# Substitutions in a minibinder against a bacterial toxin

The target is a bacterial toxin, or possibly one domain of it. Its site is a mostly helical surface where aspartates lie among alanines and larger nonpolar side chains.

Target sequence: MVVRRRPLAADDIAEISDHIADDSLRAADRWIDQLDEQFRLLATQPLMGRARDELAPGLRSFPFGRYVIFYQPIEGGIDVVRLLHSARDVDAQFGHLDA

Starting binder, 78 residues: MEVADFEIEPAGFRARITFHLVDGGEEVVEVPIPPGATDRDVFRAAARKMKELGLDLSFRLRLRVYESIRALLERLRQ

Predicted structure:
Amino acid sequence: MVVRRRPLAADDIAEISDHIADDSLRAADRWIDQLDEQFRLLATQPLMGRARDELAPGLRSFPFGRYVIFYQPIEGGIDVVRLLHSARDVDAQFGHLDA
Amino acid sequence: MEVADFEIEPAGFRARITFHLVDGGEEVVEVPIPPGATDRDVFRAAARKMKELGLDLSFRLRLRVYESIRALLERLRQ
């Protein structure tokens, strides 16, 4: 089972977890546990998320609380592309996935 | 630079954090603790220094850094 995280996704996760940690380190730890569990589930069923080919080829999304996980299926699992707030305008976020 | 573990100690009005890298090296960071600083102030200062140095921590290790900072601040405030 493979879960890879692109650098921007790692930055997204760190920013969100830091924000939660400002209020509660225990809540941040629980949020990370929940996120890891969600990634593992997506890696076992990579086509479970909604296809978002209008944003980028092969991109899929899955809701996670107030955020949306954007990922691409890969051999044996997933590659996490971004983790963005659900209210965010996503069109500009995926113009350069390979950068 | 991938981080394997860290140590933290007080250094005057600063927190000194020694990061031990997976490749065997070390990076030492001193995070200021100004009078009246909240835990959040120091967490954000540490996060900025970790990012400036390109330190790569697992998310759990990152939270352990913040927990250690809080524990150090609690000792200094006693």

Nothing here rests on measurement; every structure and every effect on binding is predicted.

At the start, binder helix 1 faces target D22 and L25, while helix 2 spans the surface from target A10 to D36. Each mutant is made from, and compared with, the template, meaning the best design so far.

## The two binder helices and a loop

Problem: Would A47K/R62P change how strongly the binder is predicted to hold the target?

Solution: Yes, predicted binding is far weaker. In the template, binder A47 only grazes target D18, while R62 lies against target A14 and forms a salt bridge with D18. The mutant cannot be placed reliably. Proline removes that charge and may distort helix 2, though A47K could share the blame.

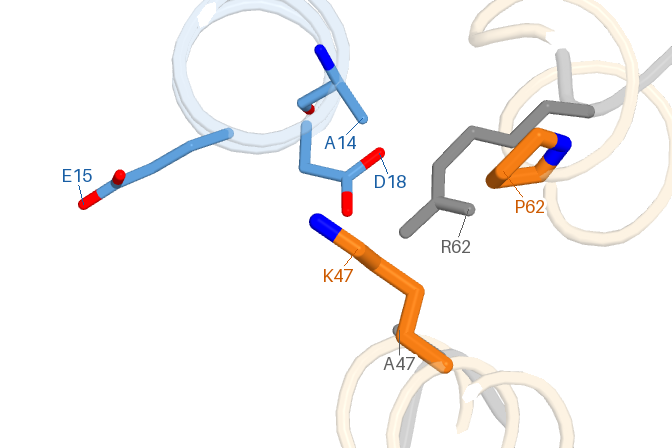
A47K/R62P overlaid on the template's pose near target A14, E15 and D18, with old side chains gray, new ones orange and target residues blue. Each close-up shows one of several predicted models, with close polar atoms joined by dashes; the text counts only contacts that most of the models share.

Problem: Predict the direction in which F13D/R70K shifts affinity.

Solution: Upward; affinity likely rises, and this mutant becomes the template. Binder position 13, in a loop, makes no lasting target contact with either side chain. At position 70, arginine rests on target L25, whereas lysine only brushes it. These contacts do not explain the gain.

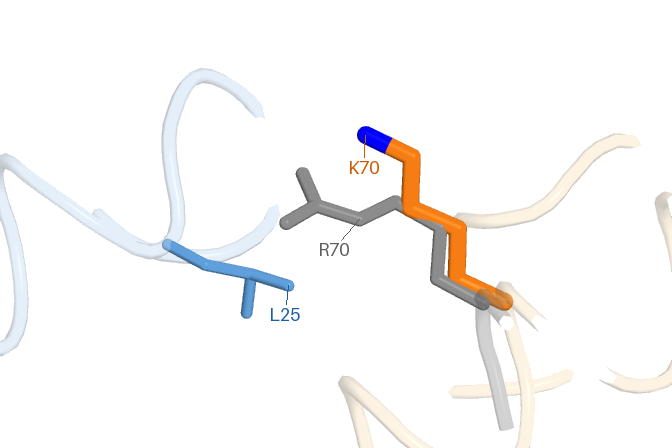
R70K beside target L25.

Problem: In your opinion, does F43W push affinity up or down?

Solution: Up, by prediction, and W43 is carried forward. In helix 1, phenylalanine leans on target L25; tryptophan instead lies against target D18 and hydrogen bonds to it. Its ring NH, a donor that phenylalanine lacks, plausibly helps. Elsewhere, binder L63 picks up target L25, R64 gains a salt bridge to target D29, and Y66 moves from target D18 to A21.

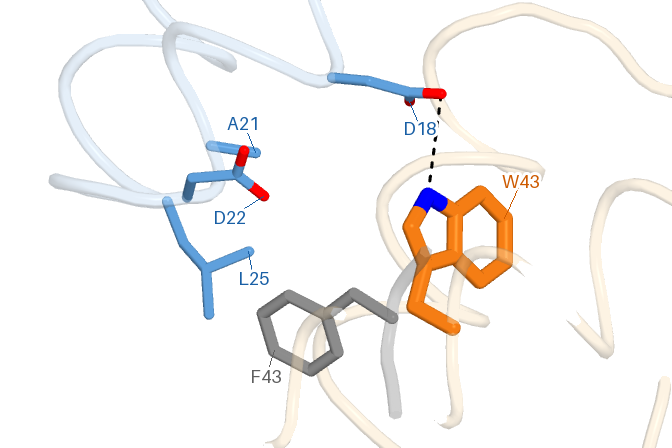
F43W with target D18, A21, D22 and L25.

## Along binder helix 2

Problem: Would F59W/R64Y bind any differently from the template?

Solution: Yes, it is predicted to bind far more weakly. Binder F59 nestles among target A10, I13, A14 and I32, and R64 pairs with target D29. The mutant has no dependable bound arrangement. Tryptophan may crowd the nonpolar patch, or the lost charge may matter more.

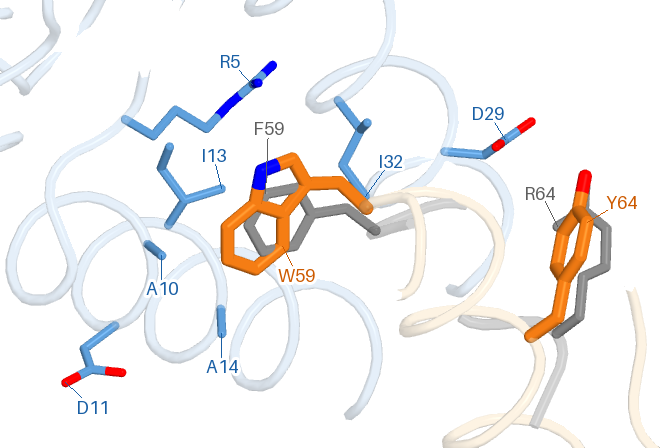
F59W/R64Y with target A10, I13, A14, D29 and I32 among the residues drawn.

Problem: Predict which way R64Y alone shifts affinity.

Solution: Downward; affinity likely drops sharply. The salt bridge to target D29 disappears, and tyrosine finds no steady contact in return, suggesting that positive charge is useful here. Since R64Y suffices for a large loss, the effect of F59W remains unknown.

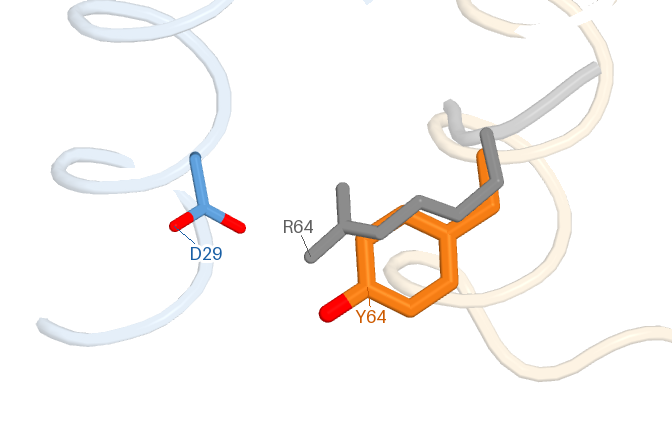
R64Y beside target D29.

Problem: Do you expect R62K to move affinity up or down?

Solution: Down, by a large predicted margin. Arginine forms a salt bridge with target D18, and with lysine no trustworthy complex emerges. Both are positive, so the difference may lie in arginine's longer reach and its flat guanidinium group, which can engage both oxygens of a carboxylate.

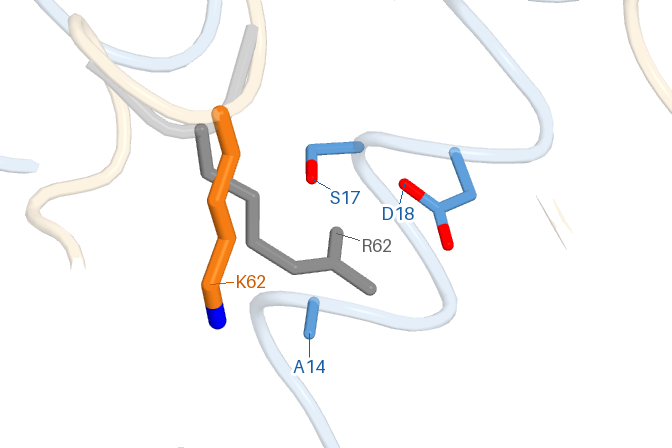
R62K overlaid on the template's pose near target A14, S17 and D18.

Problem: Would R60K alter the binder's hold on the target?

Solution: Yes, the modelled hold is stronger, and K60 joins the template. Arginine here forms salt bridges with target D29 and D33. Lysine keeps both and also settles against target D29 and I32. Its slimmer chain probably fits closer to the surface while still delivering the charge.

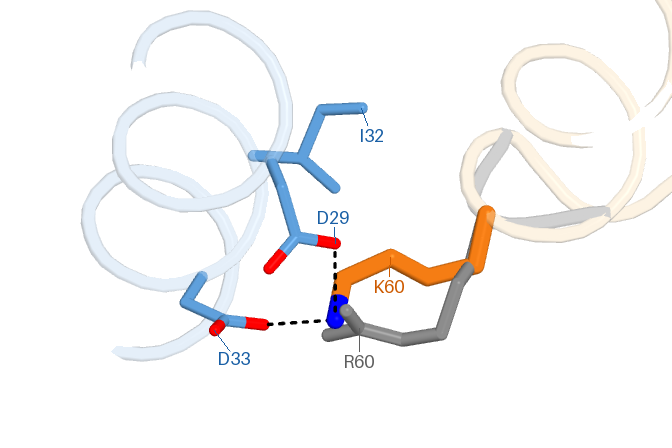
R60K with target D29, I32 and D33.

Problem: Predict how R62K shifts affinity now that the template carries K60.

Solution: Downward; affinity likely falls steeply again. Binder R62 touches target A14 and pairs with D18, while the lysine mutant lacks a reliable placement. The same exchange thus has opposite effects two residues apart, presumably because each site has its own geometry.

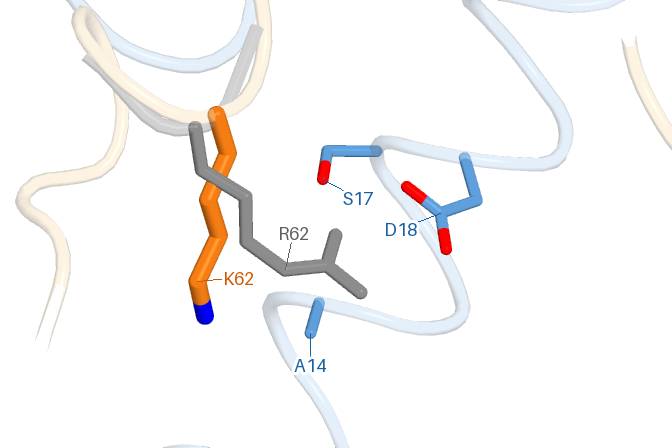
R62K superimposed on the template's pose, with target A14, S17 and D18.

Problem: What is your view of Y66K: affinity up or down?

Solution: Down, in the prediction. Tyrosine rests on target A21 and hydrogen bonds to D22. Lysine keeps the A21 contact and forms a salt bridge with D22, but binder R44 loses its own bridge to that aspartate. Binder K70, which rests on target L25 in this template, also loses contact. The new charge may simply compete for a partner already taken.

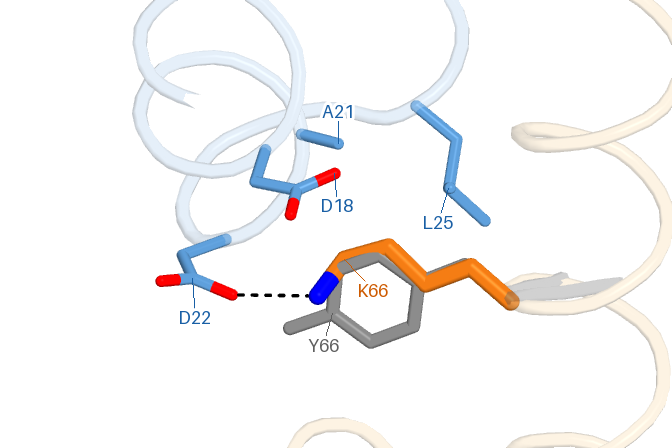
Y66K with target D18, A21, D22 and L25.

## Both binder helices at the target's aspartates

Problem: Would W43E/R44K bind the target any differently?

Solution: Yes, far more weakly, as computed. Glutamate gives up tryptophan's packing and hydrogen bond at target D18, and lysine scarcely reaches target D22, arginine's salt bridge partner. Binder R40 and Y66 gain hydrogen bonds to D18, but the template's bridge from binder K51 to target D11 goes, as does some packing on target A21 and L25. An acid probably suits this acidic surface poorly, although either substitution could be responsible.

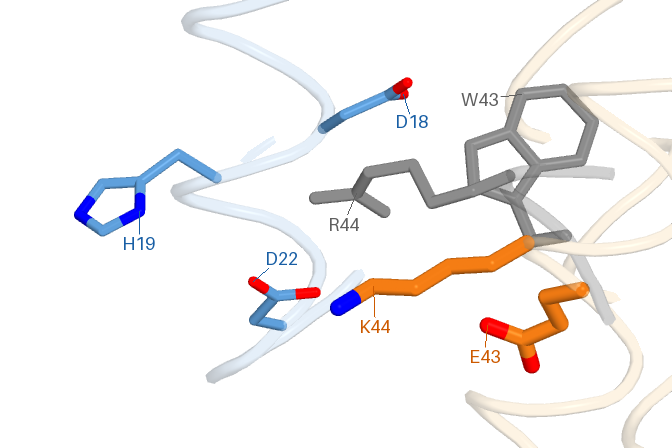
W43E/R44K with target D18, H19 and D22.

Problem: Predict the effect of R40F/K70Y on affinity.

Solution: Affinity likely drops a long way. Binder R40 lies against target D22 and forms a salt bridge with it, while K70 contacts target L25. The mutant's position on the target is uncertain. Removing two positive charges opposite an acidic site is a plausible cause, with neither tested alone.

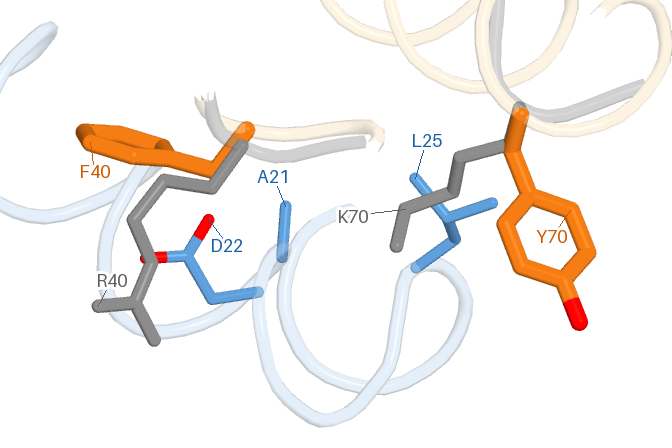
R40F/K70Y overlaid on the template's pose near target A21, D22 and L25.

Problem: Would you say R44W/K51N pushes affinity up or down?

Solution: Down, and the predicted loss is large. Binder R44 and K51 tie helix 1 to target D22 and D11, respectively. Neither replacement can form a salt bridge, and no convincing complex results. Lost charge pairing may be the reason, though tryptophan's bulk could contribute.

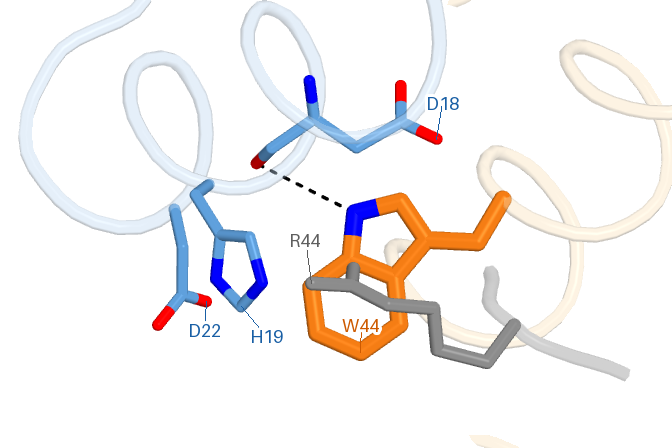
R44W with target D18, H19 and D22.

Problem: Would K60M/R62L make a difference to binding?

Solution: Yes, binding is expected to be much weaker. Binder K60 bridges to target D29 and D33, and R62 to target D18; both also pack against the surface. The mutant cannot be positioned with confidence. Methionine and leucine offer nonpolar packing without charge, which seems insufficient at one or both positions.

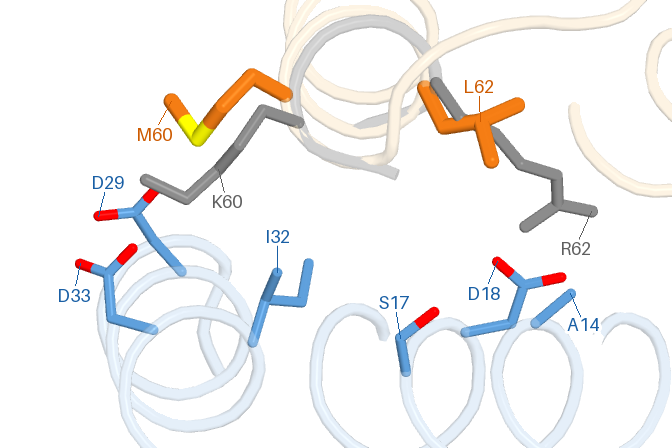
K60M/R62L overlaid on the template's pose near target A14, D18, D29, I32 and D33.

Problem: Predict the direction in which W43N/Y66H moves affinity.

Solution: Downward; affinity likely drops. Asparagine retains none of tryptophan's contact with target D18. Histidine touches target A21 and L25 but lacks tyrosine's hydrogen bond to D22, and binder K70 leaves L25. Both replacements may be too short to reach the aspartates; their separate effects are unresolved.

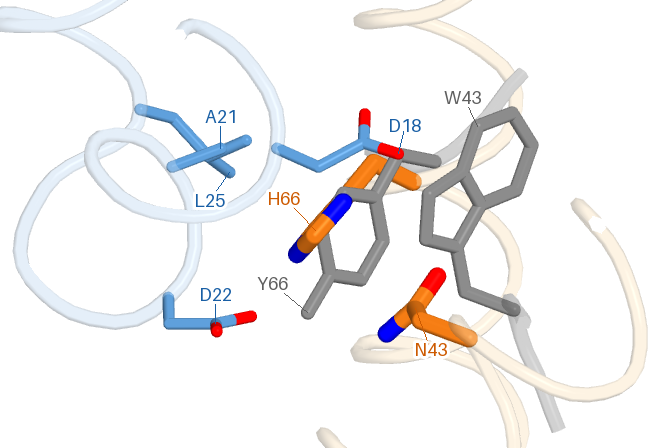
W43N/Y66H with target D18, A21, D22 and L25.

## The target helix from D11 to D22

Problem: In your judgment, does R62Y send affinity up or down?

Solution: Far down, by prediction. Arginine contacts target A14 and D18, whereas the tyrosine mutant has no well-defined placement. A hydroxyl can donate a hydrogen bond, but apparently cannot stand in for this salt bridge.

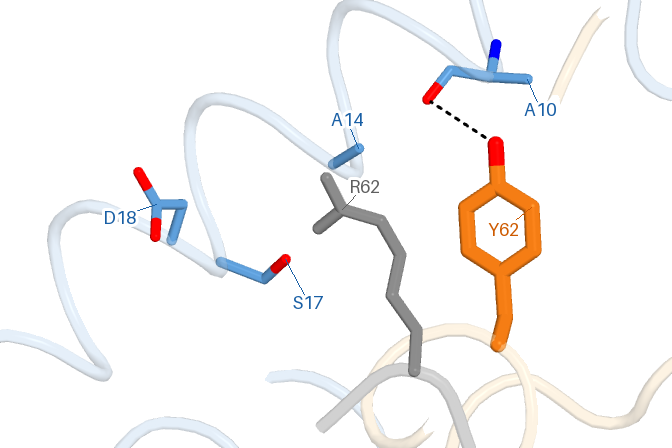
R62Y with target A10, A14, S17 and D18.

Problem: Would R62W bind differently from the template?

Solution: Yes, computed binding is far weaker. No reliable arrangement replaces the one in which arginine meets target A14 and D18. Tryptophan serves that same aspartate from binder position 43, but from position 62 a rigid, neutral ring presumably offers neither the shape nor the charge required.

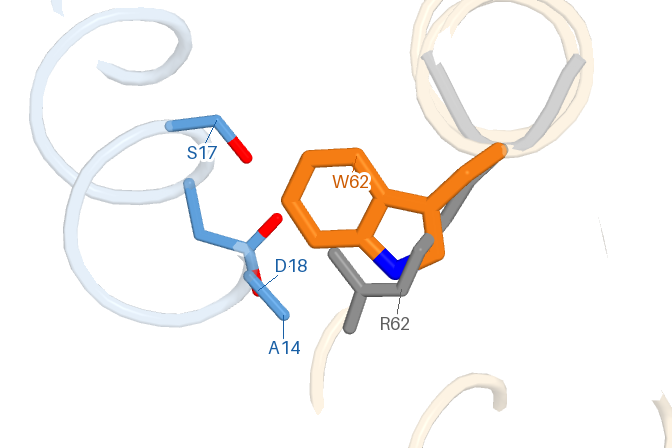
R62W overlaid on the template's pose near target A14, S17 and D18.

Problem: Predict which way K51Y shifts affinity.

Solution: Downward; affinity likely falls greatly. Lysine forms a salt bridge with target D11, and the mutant yields no dependable complex. This single substitution suggests that the D11 pairing matters in its own right, although the ring may also fit poorly.

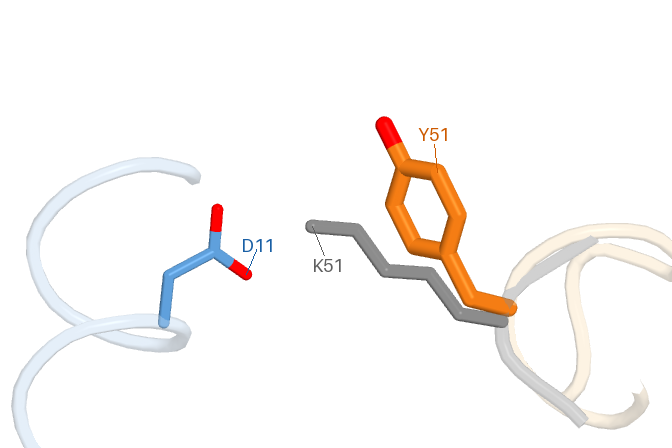
K51Y overlaid on the template's pose beside target D11.

Problem: Do you think W43H raises or lowers affinity?

Solution: It lowers predicted affinity substantially. Histidine makes no lasting target contact where tryptophan holds target D18. Binder Y66 turns from target A21 and D22 to D18, and binder L63 loses target L25. Histidine has a ring NH too, so tryptophan's size probably matters. The contacts leave unclear why this loss exceeds that of W43N/Y66H.

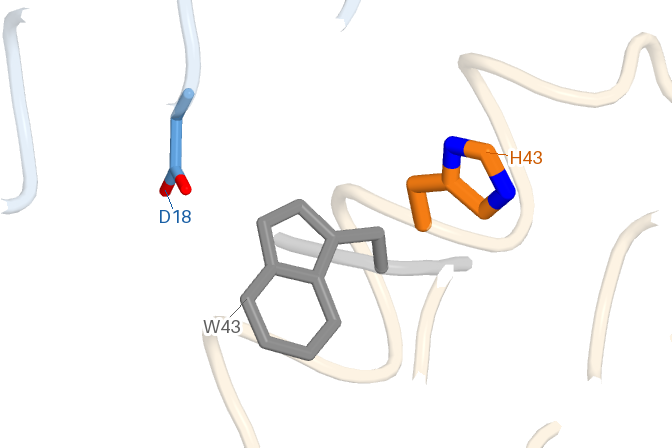
W43H beside target D18.

Problem: Would R40K/R62Y change the strength of binding?

Solution: Yes, it is predicted to be far weaker. The two arginines pair with target D22 and D18, respectively, and the mutant has no secure placement. R62Y already causes a large loss alone, so this result says little about R40K.

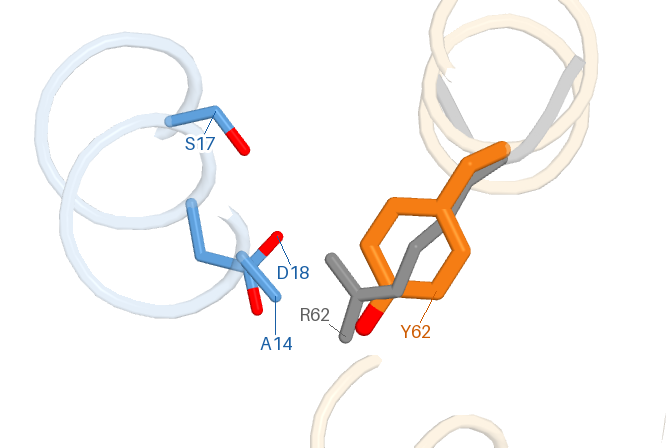
R62Y overlaid on the template's pose near target A14, S17 and D18.

## The whole interface

The best design carries F13D/F43W/R60K/R70K and is predicted to bind far better than the start, with a confidently modelled interface.

Its sequence: MEVADFEIEPAGDRARITFHLVDGGEEVVEVPIPPGATDRDVWRAAARKMKELGLDLSFKLRLRVYESIKALLERLRQ

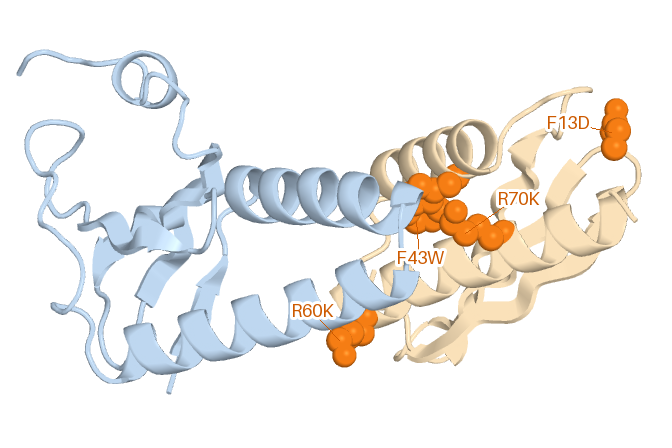
The whole complex, with the target pale blue, the binder pale orange and the side chains that differ from the start as orange spheres.

The predictions favor positive side chains matched to the target's aspartates: binder R40 and R44 at target D22, K51 at D11, K60 at D29 and D33, and R62 at D18. Shape counts alongside charge, since lysine is preferred to arginine at position 60, while every replacement tried for R62 fares far worse. Binder R64 is also favored over tyrosine, although its bridge to target D29 is absent from the final model.

Among the binder's rings, the predictions favor tryptophan at 43 and tyrosine at 66, each combining packing with a hydrogen bond to an aspartate. Nonpolar F59 covers target A10, I13, A14 and I32, and binder L63, E67 and K70 gather around target L25, though no single substitution tests these four.

The changes to avoid, on these predictions, are trading a salt bridge for a neutral side chain, shrinking W43, and giving up Y66 for another positive charge at an aspartate that already has partners.